The surface that this antibody Fv covered on the bacterial UPF0237 protein MROS_0416 was largely helical, a patch near the N-terminus where aliphatic side chains lay among charged ones. All structures and binding outcomes described here were computed, and none was measured.

Target: MKITEDIIRKITLETIEELGLGATKDEIKNAVRSKIETMNVDNIDLKNKSLDSGRVILTSFGLNKPGIVAAVTKALAENGCDILDLSQKIMGDFFTMIMIIDITASPKDLSEVQSEMQKVAEDLKIKIYLQHEDVFRFMHRI

Starting Fv: VH: EVQLQESGPGLVKPGGSLSLSCAASGFTISEYDMSWVRQTPERGLEWVAYISLNGGRTYAPSTVKGRFTVSRDNAKNTLYLQMNSLTSEDTAVYYCAADLLPRMHYLEYWGQGTLVTVSS VL: DIQMTQSPASLSASVGDRVTITCRASENVNDDLAWYQQKPGKSPKLLVYNAGTLKEGVPSRFSGSGSGTDFSLTISSLQPEDFATYYCQHNYGNPWTFGSGTKLEIK

Predicted starting complex, target first:
């Protein structure tokens, strides 16, 4: 699917509604960019790219509050995921977080892990996105 | 065809008031954040009002805060600017405009502009 | 307030030339920057947003670049319709301000 300005506008409206009246411009902008990046991955030709590694990039952001990291890491462990690296930055009232996780030992595939992590994101009122490491590196080449 | 059309030009004495309207056609303003921007040769372009798509957020710079009030009537597809306590510094061409993306403050659609003159 | 300083204020160039117009913010504005084109008697037209994203329908000869405080708009091969005044604008924080403009004239 080609990403048009009309599609970006619809995604922006949806994101504002999801994040609510207290969301900042930066929160909205970052969430929209993440959604668009996921759509671009769906349109990328992956047949010549290896996706054999069990490494997944988790990105997360939202309003910072105590216990977010603990809740996210607990949910990953309950889904059989191993956390290889974690980086978090707190910017005012907000956090951004990137993890490298390994799902090789998980009884769940990436899609199932992503569904479970979406439930956690809804409960915590934050955003969580998972992308296979090879896809993530491709999408964020600069 | 997308169009924004400001009310006709206005002449007002200092201390007076003027109400501008902007009628939209070809699109529904209820899905757009809307703004007023003014322009003079001496000062260039200046943002003077912003209102979110549902009216819940507004903004005005200190140069006009308390004197200018932006409002919208989504059912009539119309944006308004109430200007009070006008001075000669408020003489400008006034544009209404619609944001490309809500909350991102990039102005995609612009009216043709209307001249407001504040003069004795 | 964040002030936007444009350079040059005026530029003479010929059809087919490559031109670059610059915009400097007095403070970091990340990539929260737009470029507009305005012809005499007309309202501004959005060309570039998010510093480097070309608006749909704008010819590919236009490009924006930069982040932080230093930004540029480049026209790779001037066409007759490109002679206009160009403005930058940030939306990083209140107030949202425009640059003073760069007038591009035919040589």
């Amino acid at each position: 699917m080609k990403i048009t300005e009309d599609i970006i506008r619809k995604i922006t409206l949806e994101t504002i509604e999801e994040l609510g009246l207290g969301a900042t411009k930066d929160e909205i902008k970052n969430a929209v960019r993440s959604k668009i990046e996921t759509m671009n991955v769906d349109n990328i030709d992956l047949k010549n790219k290896s996706l054999d590694s069990g490494r997944v990039i988790l990105t997360s952001f939202g309003l910072n509050k105590p216990g977010i990291v603990a809740a996210v890491t607990k949910a990953l462990a309950e889904n059989g995921c191993d956390i290889l690296d974690l980086s978090q930055k707190i910017m005012g009232d907000f956090f951004t977080m990137i993890m490298i996780i390994d799902i090789t030992a998980s009884p769940k595939d990436l899609s199932e892990v992503q569904s479970e992590m979406q439930k956690v994101a809804e409960d915590l009122k934050i955003k969580i996105y998972l992308q296979h490491e090879d896809v993530f590196r491709f999408m964020h080449r600069i | 065809e997308v169009q924004l059309q400001e009310s006709g030009p206005g002449l007002v004495k200092p201390g007076g008031s003027l109400s501008l309207s902007c009628a939209a056609s070809g699109f529904t303003i209820s899905e757009y954040d809307m703004s007023w921007v003014r322009q003079t040769p001496e000062r260039g372009l200046e943002w003077v009002a912003y209102i979110s798509l549902n009216g819940g957020r507004t903004y005005a710079p200190s140069t006009v805060k308390g004197r200018f009030t932006v409002s919208r009537d989504n059912a009539k597809n119309t944006l308004y600017l109430q200007m009070n306590s006008l001075t000669s510094e408020d003489t400008a061409v006034y544009y209404c405009a619609a944001d490309l993306l809500p909350r991102m403050h990039y102005l995609e659609y612009w009216g043709q502009g209307t001249l407001v003159t504040v003069s004795s | 307030d964040i002030q936007m300083t444009q350079s040059p204020a005026s530029l003479s160039a010929s059809v087919g030339d490559r031109v670059t117009i610059t915009c400097r913010a007095s403070e970091n504005v990340n990539d929260d920057l737009a470029w507009y084109q305005q012809k005499p008697g007309k309202s501004p037209k959005l060309l570039v947003y998010n510093a480097g994203t070309l608006k749909e329908g704008v010819p590919s000869r236009f490009s924006g670049s930069g982040s932080g405080t230093d930004f540029s708009l480049t026209i790779s091969s001037l066409q007759p319709e490109d002679f206009a005044t160009y403005y930058c604008q940030h939306n990083y924080g209140n107030p949202w301000t425009f640059g003073s403009g760069t007038k591009l004239e035919i040589k």

Binder residues carry H: for the heavy chain or L: for the light, and target residues have no prefix. Numbering is sequential along each chain.

At the outset, CDR-H3 lay across the target's Ile8, Arg9, Thr12, Leu13, Ile16 and Ile28, while the light chain formed salt bridges with Glu5, Lys25, Lys29 and Arg33. Each trial was built on and compared with the template, the best design up to that point.

## Trial 1: L:Lys55 and L:Glu56

Arginine in place of L:Lys55, with asparagine in place of L:Glu56, was predicted to diminish binding. Both CDR-L2 residues had held Glu5, the lysine through a salt bridge and the glutamate through hydrogen bonds involving backbone atoms. Although the swaps kept a positive charge and removed a possible repulsion, the variant could not be placed reliably, leaving the cause unclear.

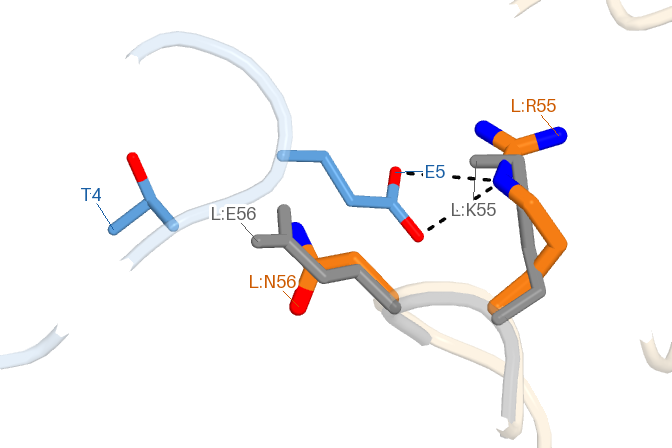
Arginine at L:55 and asparagine at L:56 near Thr4 and Glu5, with old side chains gray, new ones orange and target residues blue. Only one of the repeated predictions is pictured each time, with dashes for its possible hydrogen bonds; only those that persist from model to model count as bonds in the text.

## Trial 2: H:Arg57 and H:Leu101

With serine in place of H:Arg57 and valine in place of H:Leu101, the Fv was predicted to bind more weakly. The CDR-H2 arginine had hydrogen-bonded to the backbone of Leu21, and the CDR-H3 leucine had rested on Ile8 and Arg9. Shorter side chains may have fallen short of these partners, though the new arrangement was uncertain.

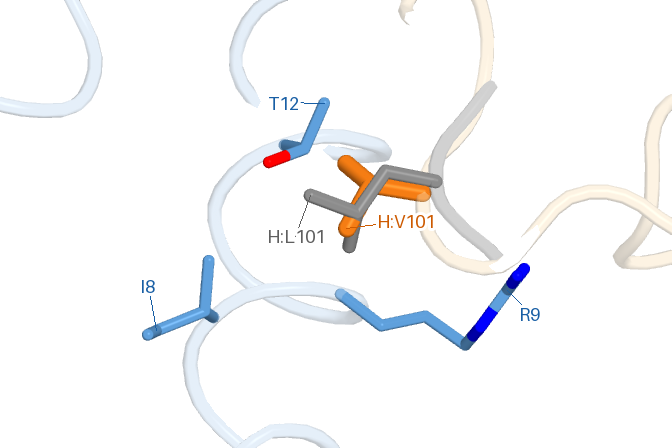
Valine in place of H:Leu101, beside Ile8, Arg9 and Thr12.

## Trial 3: H:Met104 and L:Lys55

Glutamine in place of H:Met104 and methionine in place of L:Lys55 had a strongly negative predicted effect. H:Met104, in CDR-H3, had nestled against Lys25, Ile28 and Lys29. No dependable structure emerged, but glutamine would suit their hydrocarbon portions less well, and a neutral residue at L:55 cannot keep the salt bridge to Glu5.

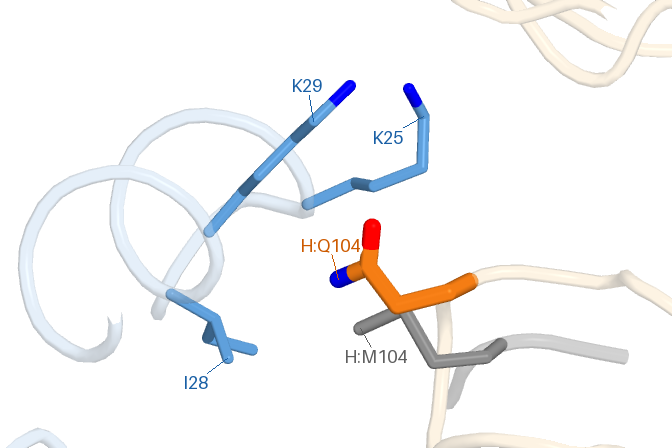
Glutamine in place of H:Met104, with Lys25, Ile28 and Lys29.

## Trial 4: H:Leu101 and H:Pro102

Phenylalanine in place of H:Leu101, together with serine in place of H:Pro102, was predicted to boost binding. The ring kept leucine's contacts with Ile8 and Arg9 and also reached Glu5. Serine only grazed Thr12, Leu13 and Ile16, which proline had covered along with Arg9.

Elsewhere, Arg9 lost a hydrogen bond to the H:Glu31 backbone and gained a salt bridge with H:Glu108, while L:Tyr49 settled against Glu5 and hydrogen-bonded to it. The broader ring may have seated the loop better, but neither swap was tested alone. Both entered the template.

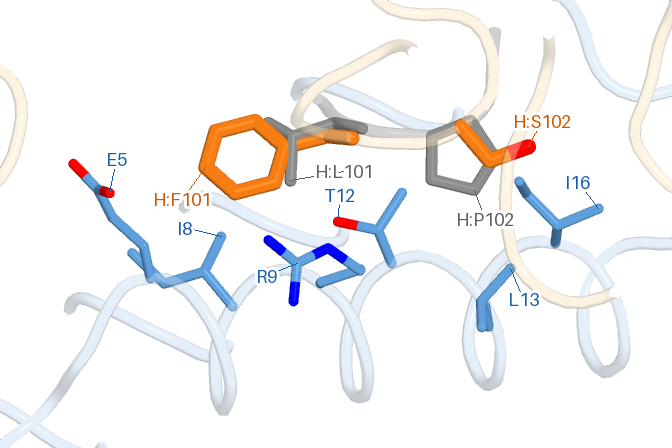
Phenylalanine at H:101 and serine at H:102, with Glu5, Ile8, Arg9, Thr12, Leu13 and Ile16.

## Trial 5: H:Ser102

Phenylalanine in place of H:Ser102 was expected to give a weaker binder. Unlike the lightly engaged serine, it pressed on Arg9, Thr12 and Leu13. Arg9 gained hydrogen bonds to the backbones of H:Glu31 and H:Asp99 but lost its salt bridge with H:Glu108. The added bulk perhaps disturbed the surroundings of Arg9 more than the extra contact repaid.

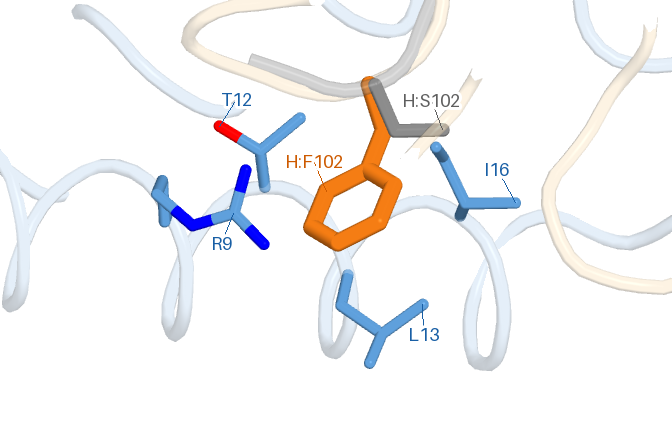
Phenylalanine in place of H:Ser102, beside Arg9, Thr12, Leu13 and Ile16.

## Trial 6: H:Tyr32 and L:Tyr49

For lysine in place of H:Tyr32 and arginine in place of L:Tyr49, the predicted effect was negative. In CDR-H1, a ring lying against Arg9 gave way to a nearby positive charge, which probably repelled it. In the light-chain framework, the new arginine gave up tyrosine's packing and hydrogen bond with Glu5 and merely brushed Ile8. Either change could have been responsible.

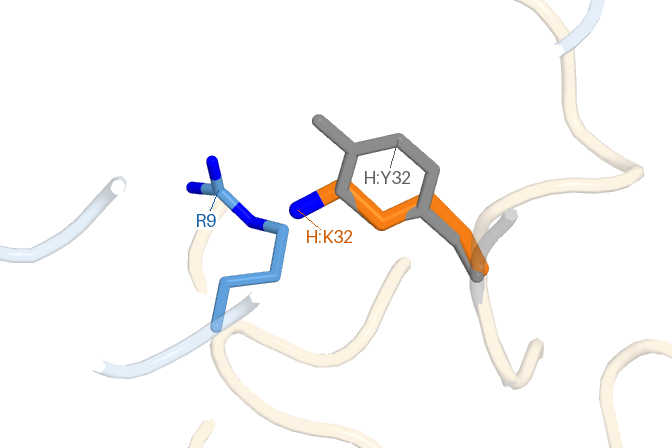
Lysine in place of H:Tyr32 near Arg9, with the old binder superposed on the new pose.

## Trial 7: L:Asn50

With tyrosine in place of L:Asn50, the Fv was predicted to bind more tightly. This CDR-L2 asparagine had scarcely reached Lys29 and Arg33, whereas tyrosine lay against Lys29, plausibly offering a flat face to its long aliphatic stem. Arg9 meanwhile switched its salt bridge from H:Glu108 to H:Glu31 and lost its hydrogen bond to the H:Leu100 backbone. The swap was carried forward.

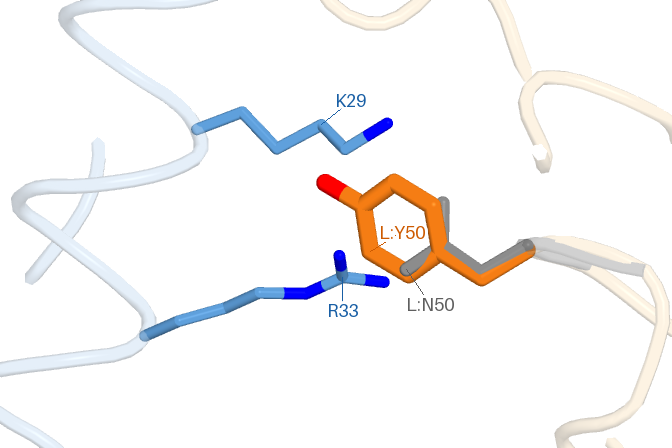
Tyrosine in place of L:Asn50 near Lys29 and Arg33, with the old binder superposed on the new pose.

## Trial 8: H:Glu31

Leucine in place of H:Glu31 left predicted binding essentially unchanged. The CDR-H1 glutamate had paired with Arg9 and leaned on Leu13, while leucine only skimmed Leu13 and Gln131. Arg9 returned to H:Glu108 and the H:Leu100 backbone, which may have offset the lost salt bridge. The template kept its glutamate.

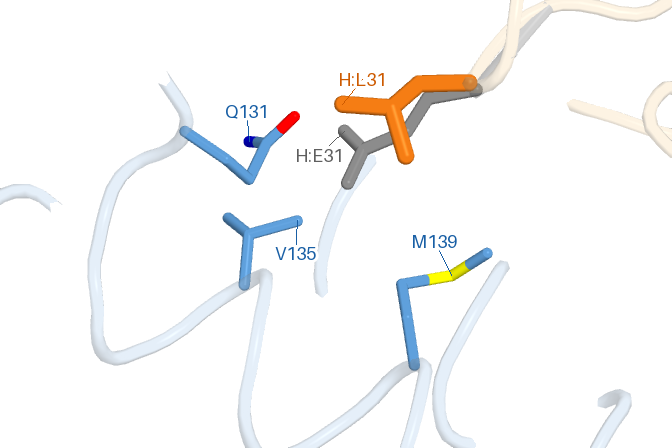
Leucine in place of H:Glu31 with Gln131, Val135 and Met139, the old binder superposed on the new pose.

## Trial 9: H:Phe101 and L:Glu56

Asparagine in place of H:Phe101 and glycine in place of L:Glu56 were predicted to diminish binding sharply. The ring had spanned Glu5, Ile8, Arg9 and Thr12, and the glutamate had hydrogen-bonded with Glu5. The variant's position was unresolved. A small amide would cover less of the helix, and glycine might loosen CDR-L2, but their effects could not be separated.

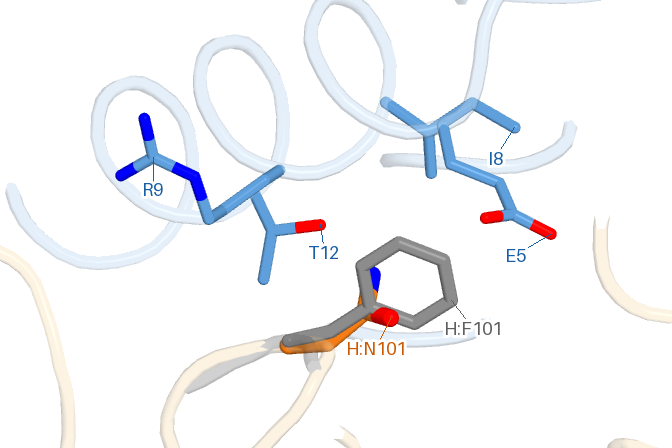
Asparagine in place of H:Phe101 near Glu5, Ile8, Arg9 and Thr12, with the variant overlaid on the template's pose.

## Trial 10: H:Tyr32 and L:Tyr49

The variant with phenylalanine in place of H:Tyr32 and serine in place of L:Tyr49 was expected to be a much weaker binder. Phenylalanine still lay against Arg9 but lacked the hydroxyl for tyrosine's hydrogen bond. Serine let go of Glu5 and found no lasting partner. H:Phe101 also lost Thr12 and H:Met104 lost Lys29, suggesting that one or both tyrosines had helped seat CDR-H3.

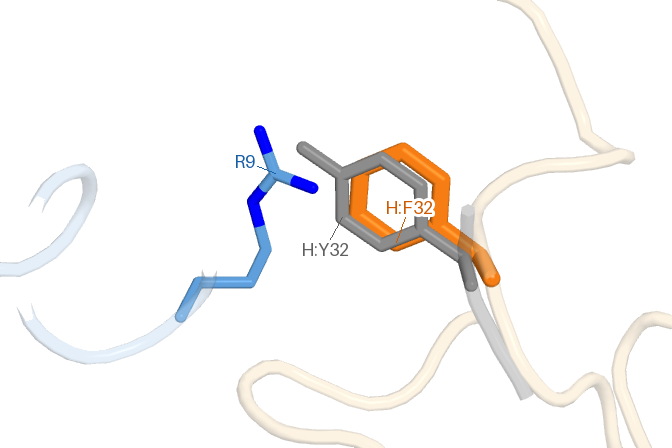
Phenylalanine in place of H:Tyr32, beside Arg9.

## Trial 11: H:Glu31 and L:Tyr92

Methionine in place of H:Glu31 and lysine in place of L:Tyr92 had a positive predicted effect. Methionine gave up the salt bridge to Arg9 and only brushed Leu13. In CDR-L3, tyrosine had grazed Lys25, and lysine made no persistent contact.

These direct contacts did not explain the gain. It may have been indirect, since H:His105 came to rest on Lys25 and Arg9 regained H:Glu108 and the H:Leu100 backbone, although the same Arg9 shift had brought no net benefit with leucine at H:31. Both swaps joined the template.

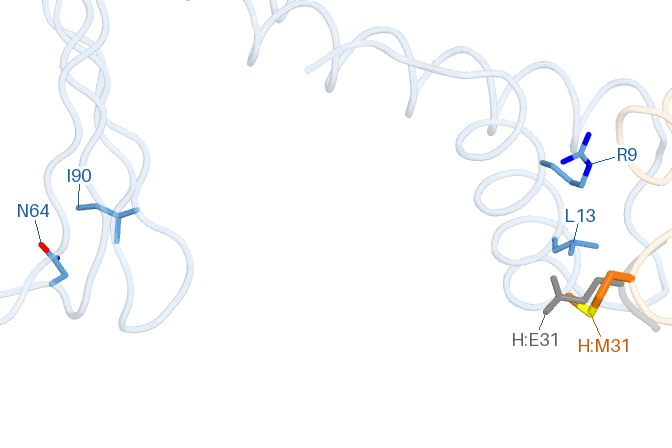
Methionine in place of H:Glu31, with Arg9, Leu13, Asn64 and Ile90.

## Trial 12: H:Phe101

With tryptophan in place of H:Phe101, the Fv was predicted to bind far more weakly. No trustworthy complex was obtained, but the space bounded by Glu5, Ile8, Arg9 and Thr12, which had accommodated phenylalanine, was probably ill suited to the larger indole.

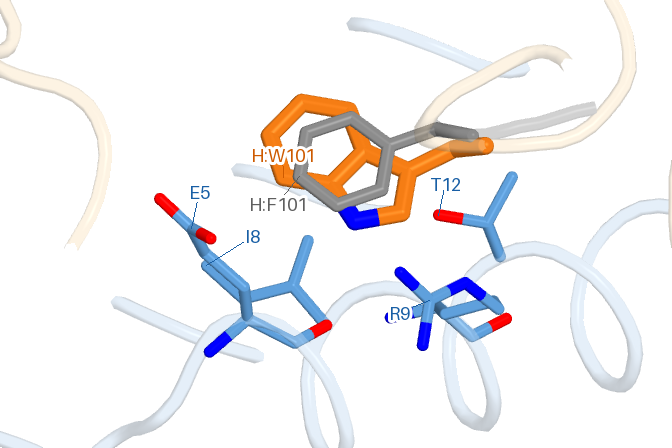
Tryptophan in place of H:Phe101 near Glu5, Ile8, Arg9 and Thr12, with the variant overlaid on the template's pose.

## Trial 13: H:Arg103

Phenylalanine in place of H:Arg103 was predicted to diminish binding. This CDR-H3 arginine had lain along Ile16 and Ile28 while hydrogen-bonding to the backbone of Ala23. The ring kept Ile28 and met Lys25, but lost Ile16 and the hydrogen bond, and L:Tyr50 slipped off Arg33. New packing of H:Arg57 on Leu21 and L:Asn91 on Lys25 apparently did not compensate.

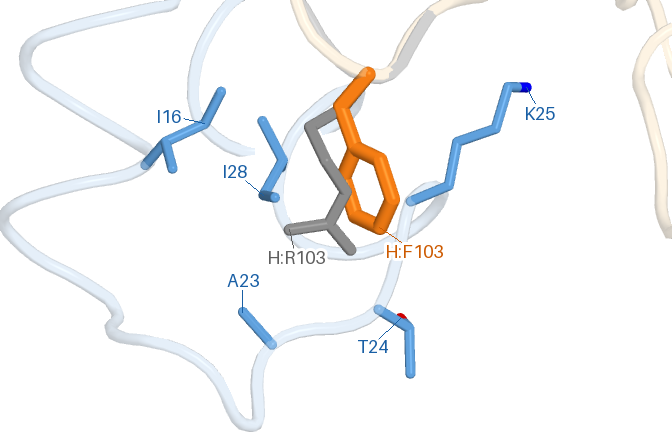
Phenylalanine in place of H:Arg103 near Ile16, Ala23, Thr24, Lys25 and Ile28, with the old binder superposed on the new pose.

## Trial 14: H:Arg103 and H:Met104

Phenylalanine in place of H:Arg103, now with leucine in place of H:Met104, was expected to yield a far weaker binder. Its contacts could not be assigned with confidence. Because phenylalanine alone had cost less, branched leucine probably added to the loss, perhaps fitting among Lys25, Ile28 and Lys29 less readily than flexible methionine.

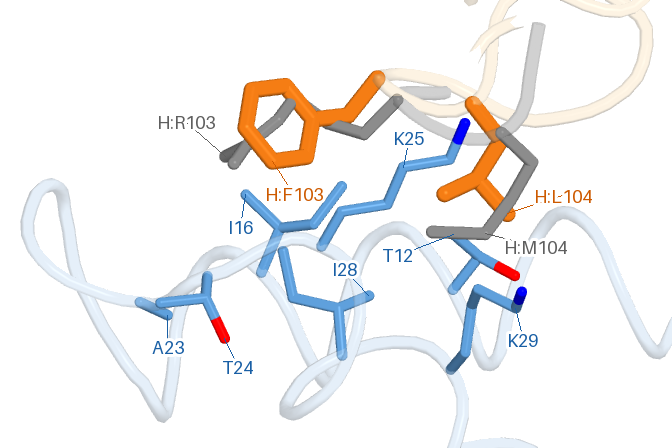
Phenylalanine at H:103 and leucine at H:104, with target residues including Ile16, Ala23, Lys25, Ile28 and Lys29.

## What the predictions favored

The best design was the template from trial 11: VH: EVQLQESGPGLVKPGGSLSLSCAASGFTISMYDMSWVRQTPERGLEWVAYISLNGGRTYAPSTVKGRFTVSRDNAKNTLYLQMNSLTSEDTAVYYCAADLFSRMHYLEYWGQGTLVTVSS VL: DIQMTQSPASLSASVGDRVTITCRASENVNDDLAWYQQKPGKSPKLLVYYAGTLKEGVPSRFSGSGSGTDFSLTISSLQPEDFATYYCQHNKGNPWTFGSGTKLEIK

It carried H:Met31, H:Phe101, H:Ser102, L:Tyr50 and L:Lys92. Its interface was modelled with confidence, and it was predicted to bind far more tightly than the starting Fv.

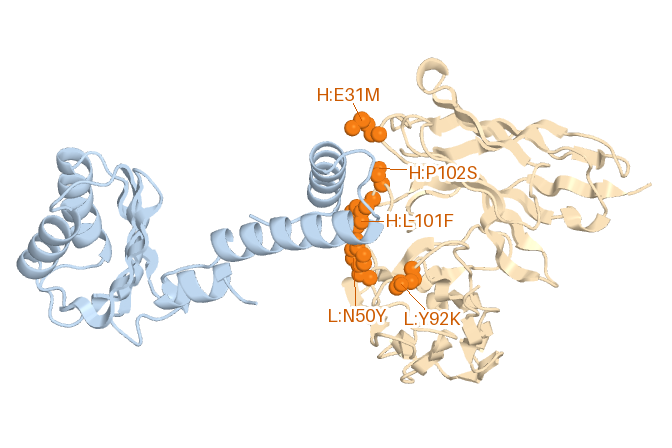
The final complex, with the target pale blue, the binder pale orange and side chains that differ from the start as orange spheres.

At the center, the predictions favored closely fitted CDR-H3 side chains: phenylalanine at H:101 against Ile8 and Arg9, small serine over phenylalanine at H:102, arginine at H:103 for both packing and hydrogen bonding, and probably a flexible nonpolar residue at H:104 against Ile28.

Around that center, they favored tyrosines against long charged side chains, with H:32 on Arg9, L:49 on Glu5 and L:50 on Lys29 and Arg33, though only the last was tested alone. Complementary charges completed the modelled interface: L:Lys55 paired with Glu5, and the untested H:Glu108, L:Asp31 and L:Asp32 met the target's basic residues. H:31 needed no charge.

The changes to avoid, by these predictions, were tryptophan at H:101 and phenylalanine at H:102 or H:103. Paired swaps also argued against a positive charge beside Arg9, polar amides at H:101 or H:104, and disturbing the light-chain residues around Glu5.